# Side-chain changes in a nanobody against a Paenibacillus macquariensis CAP domain-containing protein

Target sequence: MNVQIHIGVKWRAYGENIAAGQTTPEEVTRVWMNSPGHRANILDPRFTDIGVGYVAGTATSQYRTYWTQLFIQKP

Starting nanobody, numbered sequentially like the target: QVQLQESGGGLVQAGGSLRLSCAASGRTDSIQVMAWFRQTPGKEREFVAAILWSDGEPLYADSVKGRLTISRGNAKNTVSLQMNVLKPDDTAVYYCAALYQTPYSSPWYWGQGTQVTVSS

All structures and outcomes here are computed predictions, and none reflects a measured affinity.

## Y104I

The Y104I candidate, changed in CDR3, ranks worse than the starting design, which remains the reference. The tyrosine only grazes target V52, and the isoleucine only grazes target I50. Binder R45, S54 and P107 gain packing, but binder S106 loses its hydrogen bond to target Q69, so the cost may lie in a shifted loop.

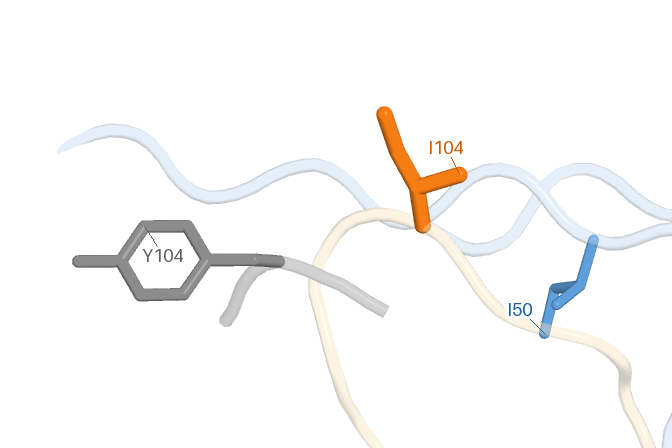
Y104I near target I50, with the old binder laid onto the new pose (old side chain gray, new orange, target residues blue). These views use one predicted model apiece and draw its polar contacts as dashes; the text counts only contacts that most of the models share.

## L52F

With L52F in CDR2, predicted binding is reduced, and the change is dropped. The leucine packs against target R30 and M33, whereas the candidate cannot be placed reliably. A rigid aromatic ring may be too bulky for this helical surface.

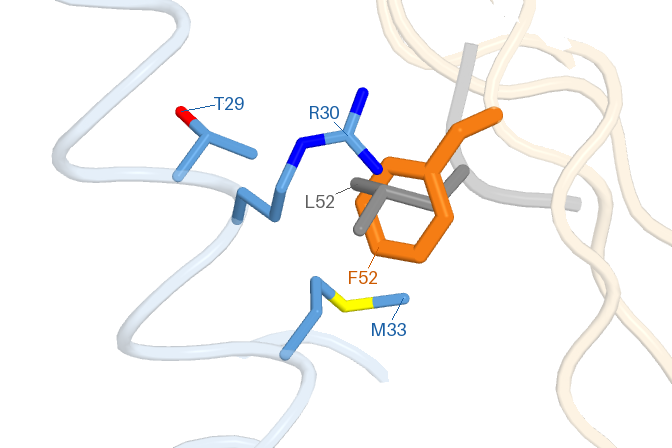
L52F with target T29, R30 and M33.

## P103K

P103K in CDR3 improves predicted binding and becomes the reference. Like the proline, the lysine packs against target Y54 and W67, and binder S106 gains contact with target I50. A long, flexible chain may lie better along these aromatic rings, or removing proline may let the loop settle.

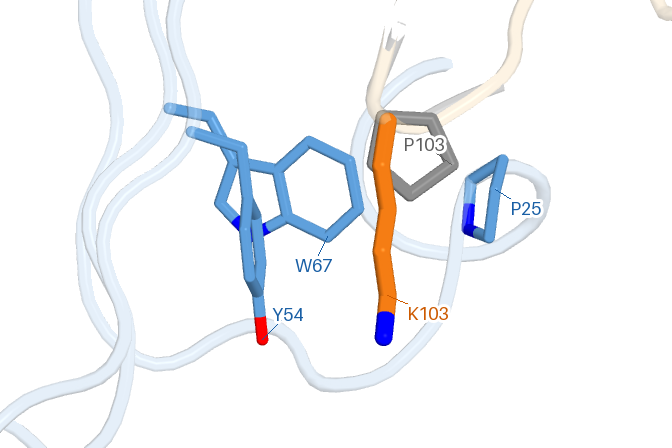
P103K with target P25, Y54 and W67.

## L59V

Predicted binding is essentially unchanged by L59V in CDR2, so the reference keeps leucine. Valine preserves the contact with target R39 and adds target L43, which binder A50 now also touches. Either aliphatic residue appears adequate.

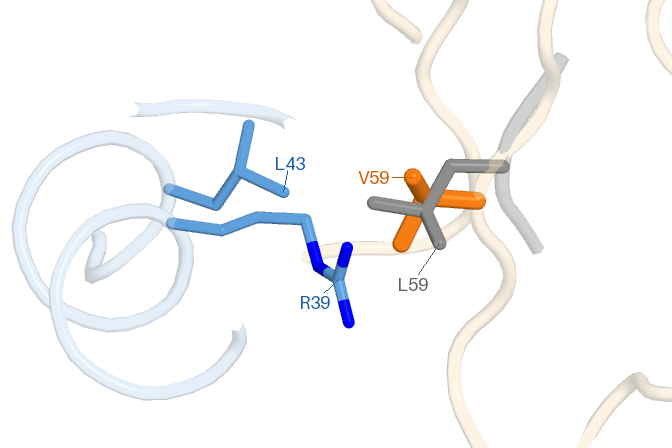
L59V with target R39 and L43.

## V33E

The CDR1 change V33E is expected to reduce affinity sharply and is not kept. Valine rests against target M33, while the glutamate candidate has no dependable pose. Burying a carboxylate against this nonpolar side chain would plausibly cost hydration with little in return.

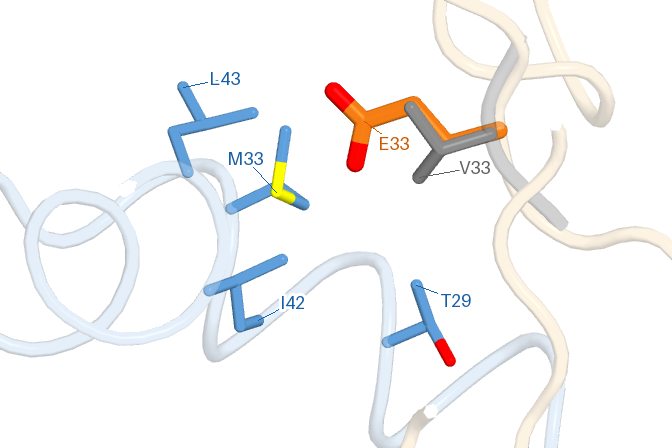
The V33E candidate laid onto the reference pose, with target T29, M33, I42 and L43.

## L99I

L99I in CDR3 ranks far worse, leaving the reference as it is. Leucine makes only marginal contact with target I42 and I50, yet its isomer leaves the modelled complex uncertain. Such light contacts do not explain the loss, although the shape of this side chain may matter to the loop.

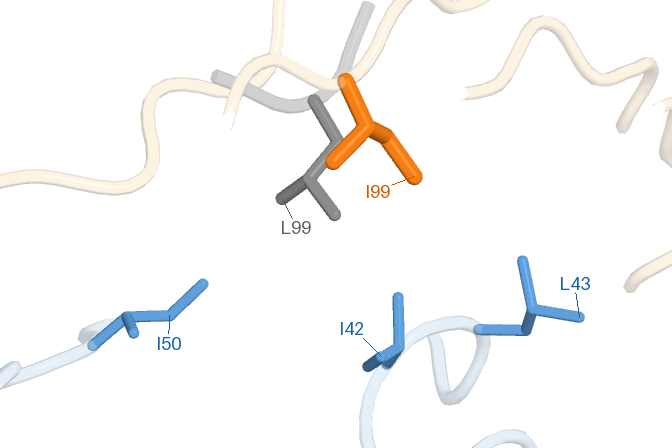
L99I with target I42, L43 and I50.

## T102I

Predicted binding is much weaker with T102I in CDR3, and threonine stays. It only brushes target P25 and W67, and no convincing arrangement emerges with isoleucine. The contacts offer little explanation; the hydroxyl or smaller size of threonine may support the loop conformation.

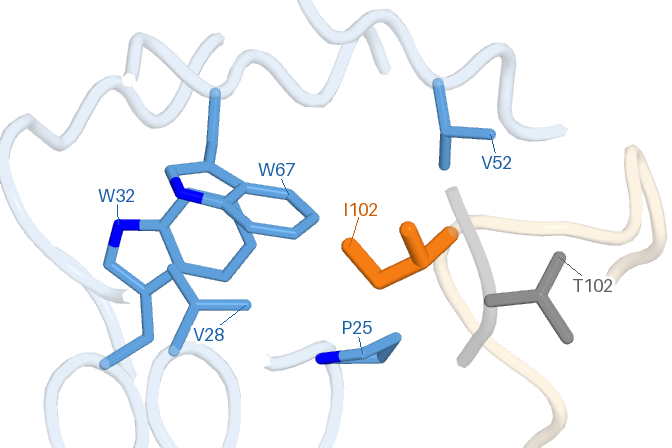
T102I with target P25, V28, W32, V52 and W67.

## K103M

K103M in CDR3 ranks about level with the reference, which retains lysine. Methionine packs against the same target residues, Y54 and W67. This suggests that the earlier gain over proline comes from a long, flexible residue and does not require a positive charge.

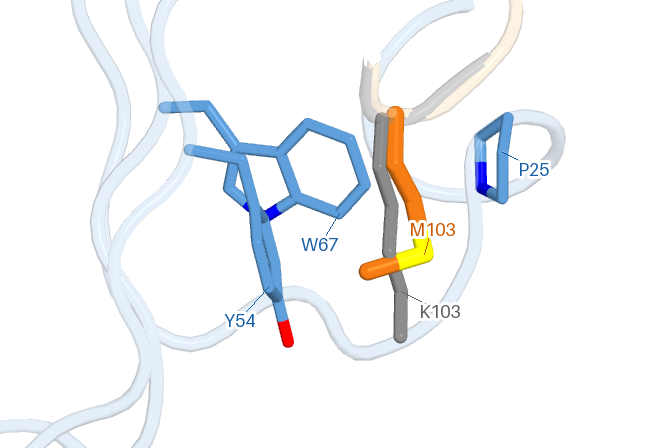
K103M with target P25, Y54 and W67.

## Q101L

The CDR3 change Q101L is expected to enhance affinity and is carried forward. Leucine keeps the packing on target P25 but gives up the glutamine's hydrogen bond to target Q69. Elsewhere, binder Q32 reaches target P25, binder D55 forms a salt bridge with target R30, and binder L52 loses contact with target M33. A nonpolar side chain probably suits this largely hydrophobic patch, though the adjusted pose may also contribute.

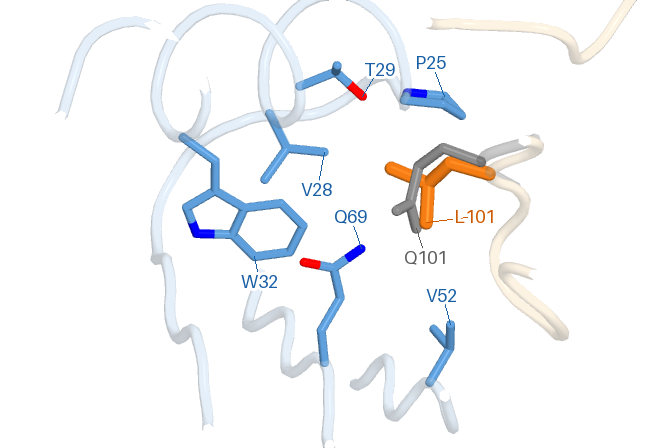
Q101L with target P25, V28, T29, W32, V52 and Q69.

## P107R

P107R in CDR3 ranks better and becomes the reference. Proline has no consistent contact with the target, arginine only skims target I50, and the hydrogen bond from binder S106 to target Q69 disappears in this model. The contacts do not account for the gain, which might reflect a less constrained backbone.

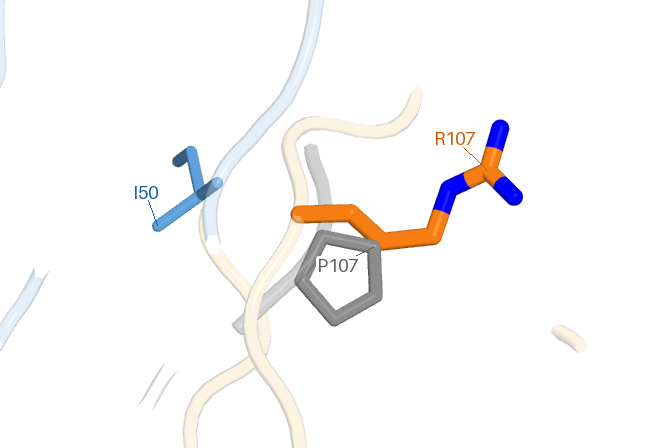
P107R near target I50.

## W108R

Predicted binding is stronger with W108R in CDR3, and the change is kept. Tryptophan packs on target I42 and L43 and hydrogen-bonds to the I42 backbone. Arginine trades that packing for hydrogen bonds to the backbone of target I42, D44 and F47, where a helix runs into a loop. Its guanidinium group is well suited to donating to clustered carbonyls, which probably underlies the gain. Binder L99 also now packs on target I42, and binder W110 on target P45.

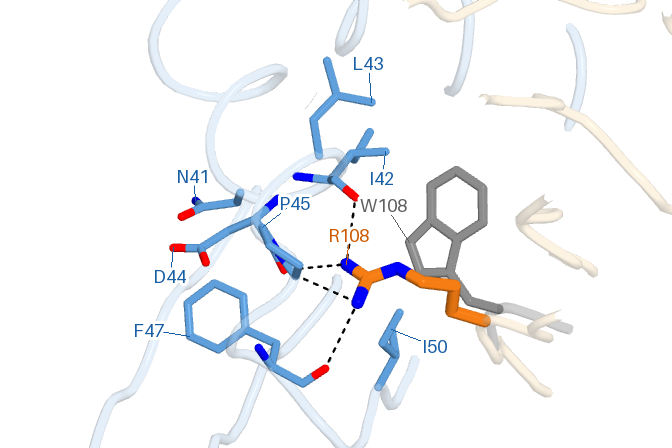
W108R with target N41, I42, L43, D44, P45, F47 and I50.

## Y104N

Y104N in CDR3 leaves predicted binding about the same, and the reference keeps tyrosine. Both side chains make only glancing contact with target V52. The aromatic ring therefore seems dispensable, and the earlier loss with isoleucine may reflect its branching near the backbone, although that comparison uses a different reference.

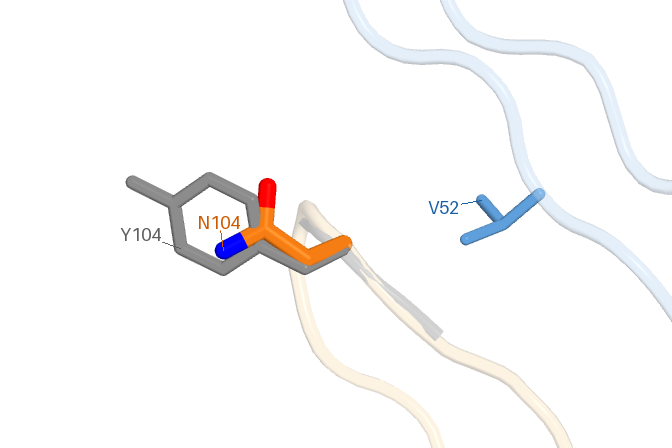
Y104N near target V52.

## L99R

With L99R in CDR3, predicted binding is greatly reduced, so leucine is retained. Arginine keeps the packing on target I42 and adds a hydrogen bond to its backbone, packing on target F71 and a salt bridge with target D49. Binder S106 gains a hydrogen bond to D49 but leaves target I50, and binder Q32 leaves target E26. The new contacts may not repay the cost of burying a charge and disturbing its neighbours. Together with L99I, this points to a close steric fit for leucine.

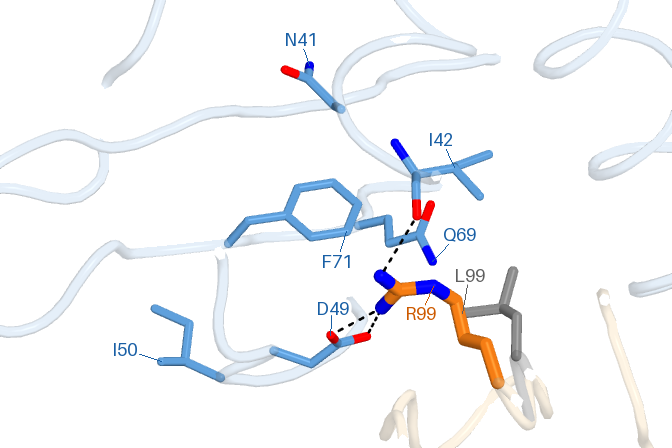
L99R with target N41, I42, D49, I50, Q69 and F71.

## R108V

The CDR3 candidate R108V ranks far below the reference and is discarded. The arginine's hydrogen bonds to the backbone of target I42, D44 and F47 vanish, leaving valine in faint contact with target I50. Valine is short and has no side-chain donor, which likely explains the loss.

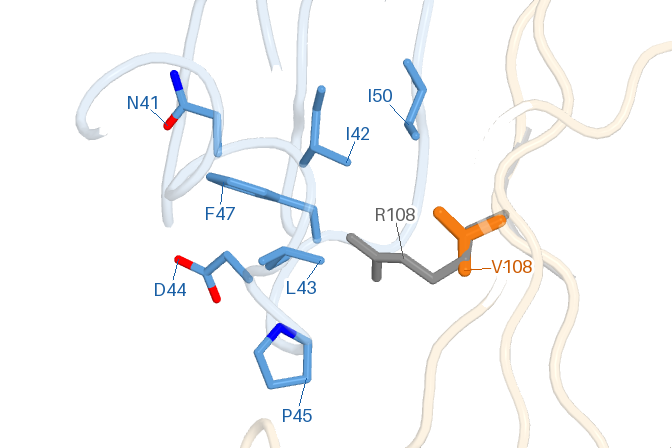
R108V with target N41, I42, L43, D44, P45, F47 and I50.

## R108G

R108G in CDR3 is expected to reduce affinity substantially, and arginine stays. Glycine has no side chain to reach the backbone of target I42, D44 and F47, and the candidate's position on the target is uncertain. The substitutions at this site are all consistent with a need for reach and hydrogen-bond donors.

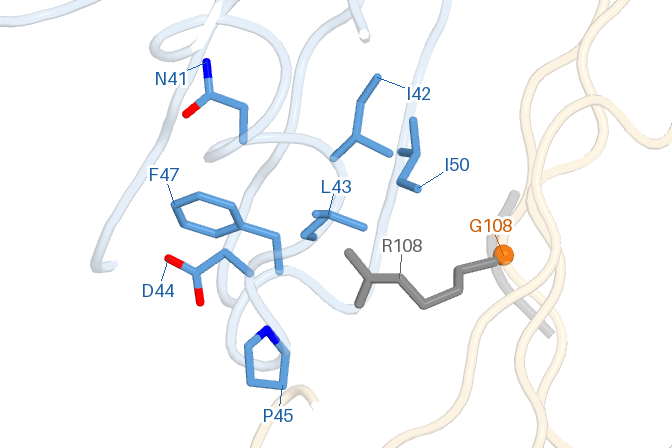
R108G with target N41, I42, L43, D44, P45, F47 and I50.

## S106L

Predicted binding is far weaker with S106L in CDR3, which is not adopted. In the current reference, serine packs on target I50 and again hydrogen-bonds to target Q69; with leucine, the complex cannot be modelled reliably. Leucine lacks the hydroxyl and probably crowds the target's strands.

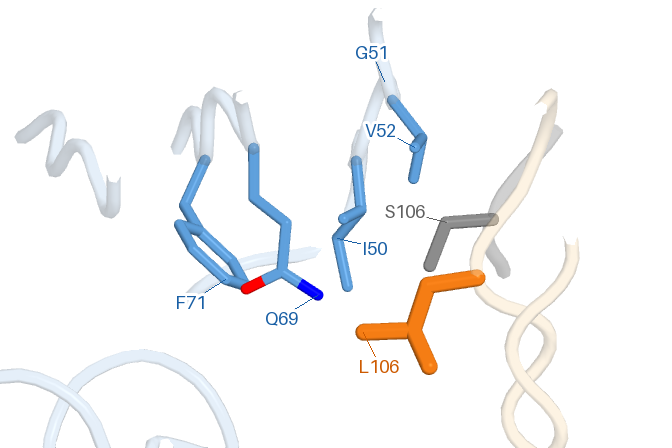
S106L with target I50, G51, V52, Q69 and F71.

## The resulting design

The best design carries Q101L, P103K, P107R and W108R, all in CDR3. It ranks far better than the start, and its interface is predicted with confidence.

Final sequence: QVQLQESGGGLVQAGGSLRLSCAASGRTDSIQVMAWFRQTPGKEREFVAAILWSDGEPLYADSVKGRLTISRGNAKNTVSLQMNVLKPDDTAVYYCAALYLTKYSSRRYWGQGTQVTVSS

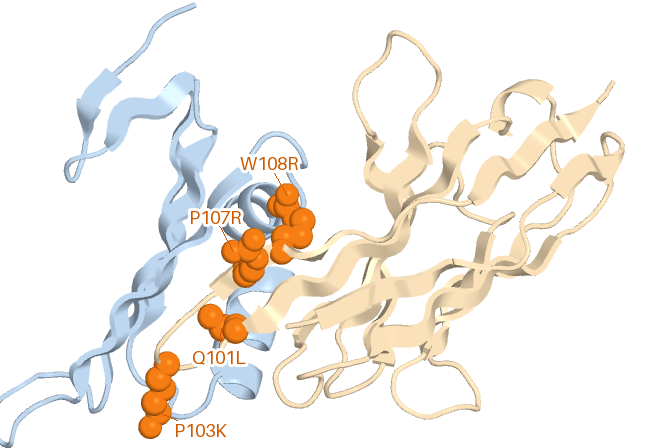
The final complex, with the target pale blue, the binder pale orange and side chains that differ from the start as orange spheres.

## What the predictions favor against this target

In CDR3, the predictions favor arginine at binder position 108, donating hydrogen bonds to the backbone of target I42, D44 and F47. They favor leucine at 99 against target I42, leucine at 101 against target P25 and V52, and lysine or methionine at 103 along target Y54 and W67. A small polar serine at 106 suits target I50 and Q69. Threonine at 102 and arginine at 107 are preferred for reasons the contacts leave open.

Outside CDR3, aliphatic residues suit the target's helices: binder V33 on target M33, binder L52 on target T29 and R30, and leucine or valine at 59 on target R39. Binder S54 and D55 make polar contacts with target R30, binder Q32 packs on target P25, E26 and T29, and framework residues F37, R45, F47 and W110 cover target L43 and P45, although none of these is varied here.

The predictions disfavor glutamate at binder position 33, arginine at 99, extra bulk at 52 or 106, isoleucine at 99, 102 or 104, and short side chains without donors at 108. Added contacts alone do not ensure stronger predicted binding.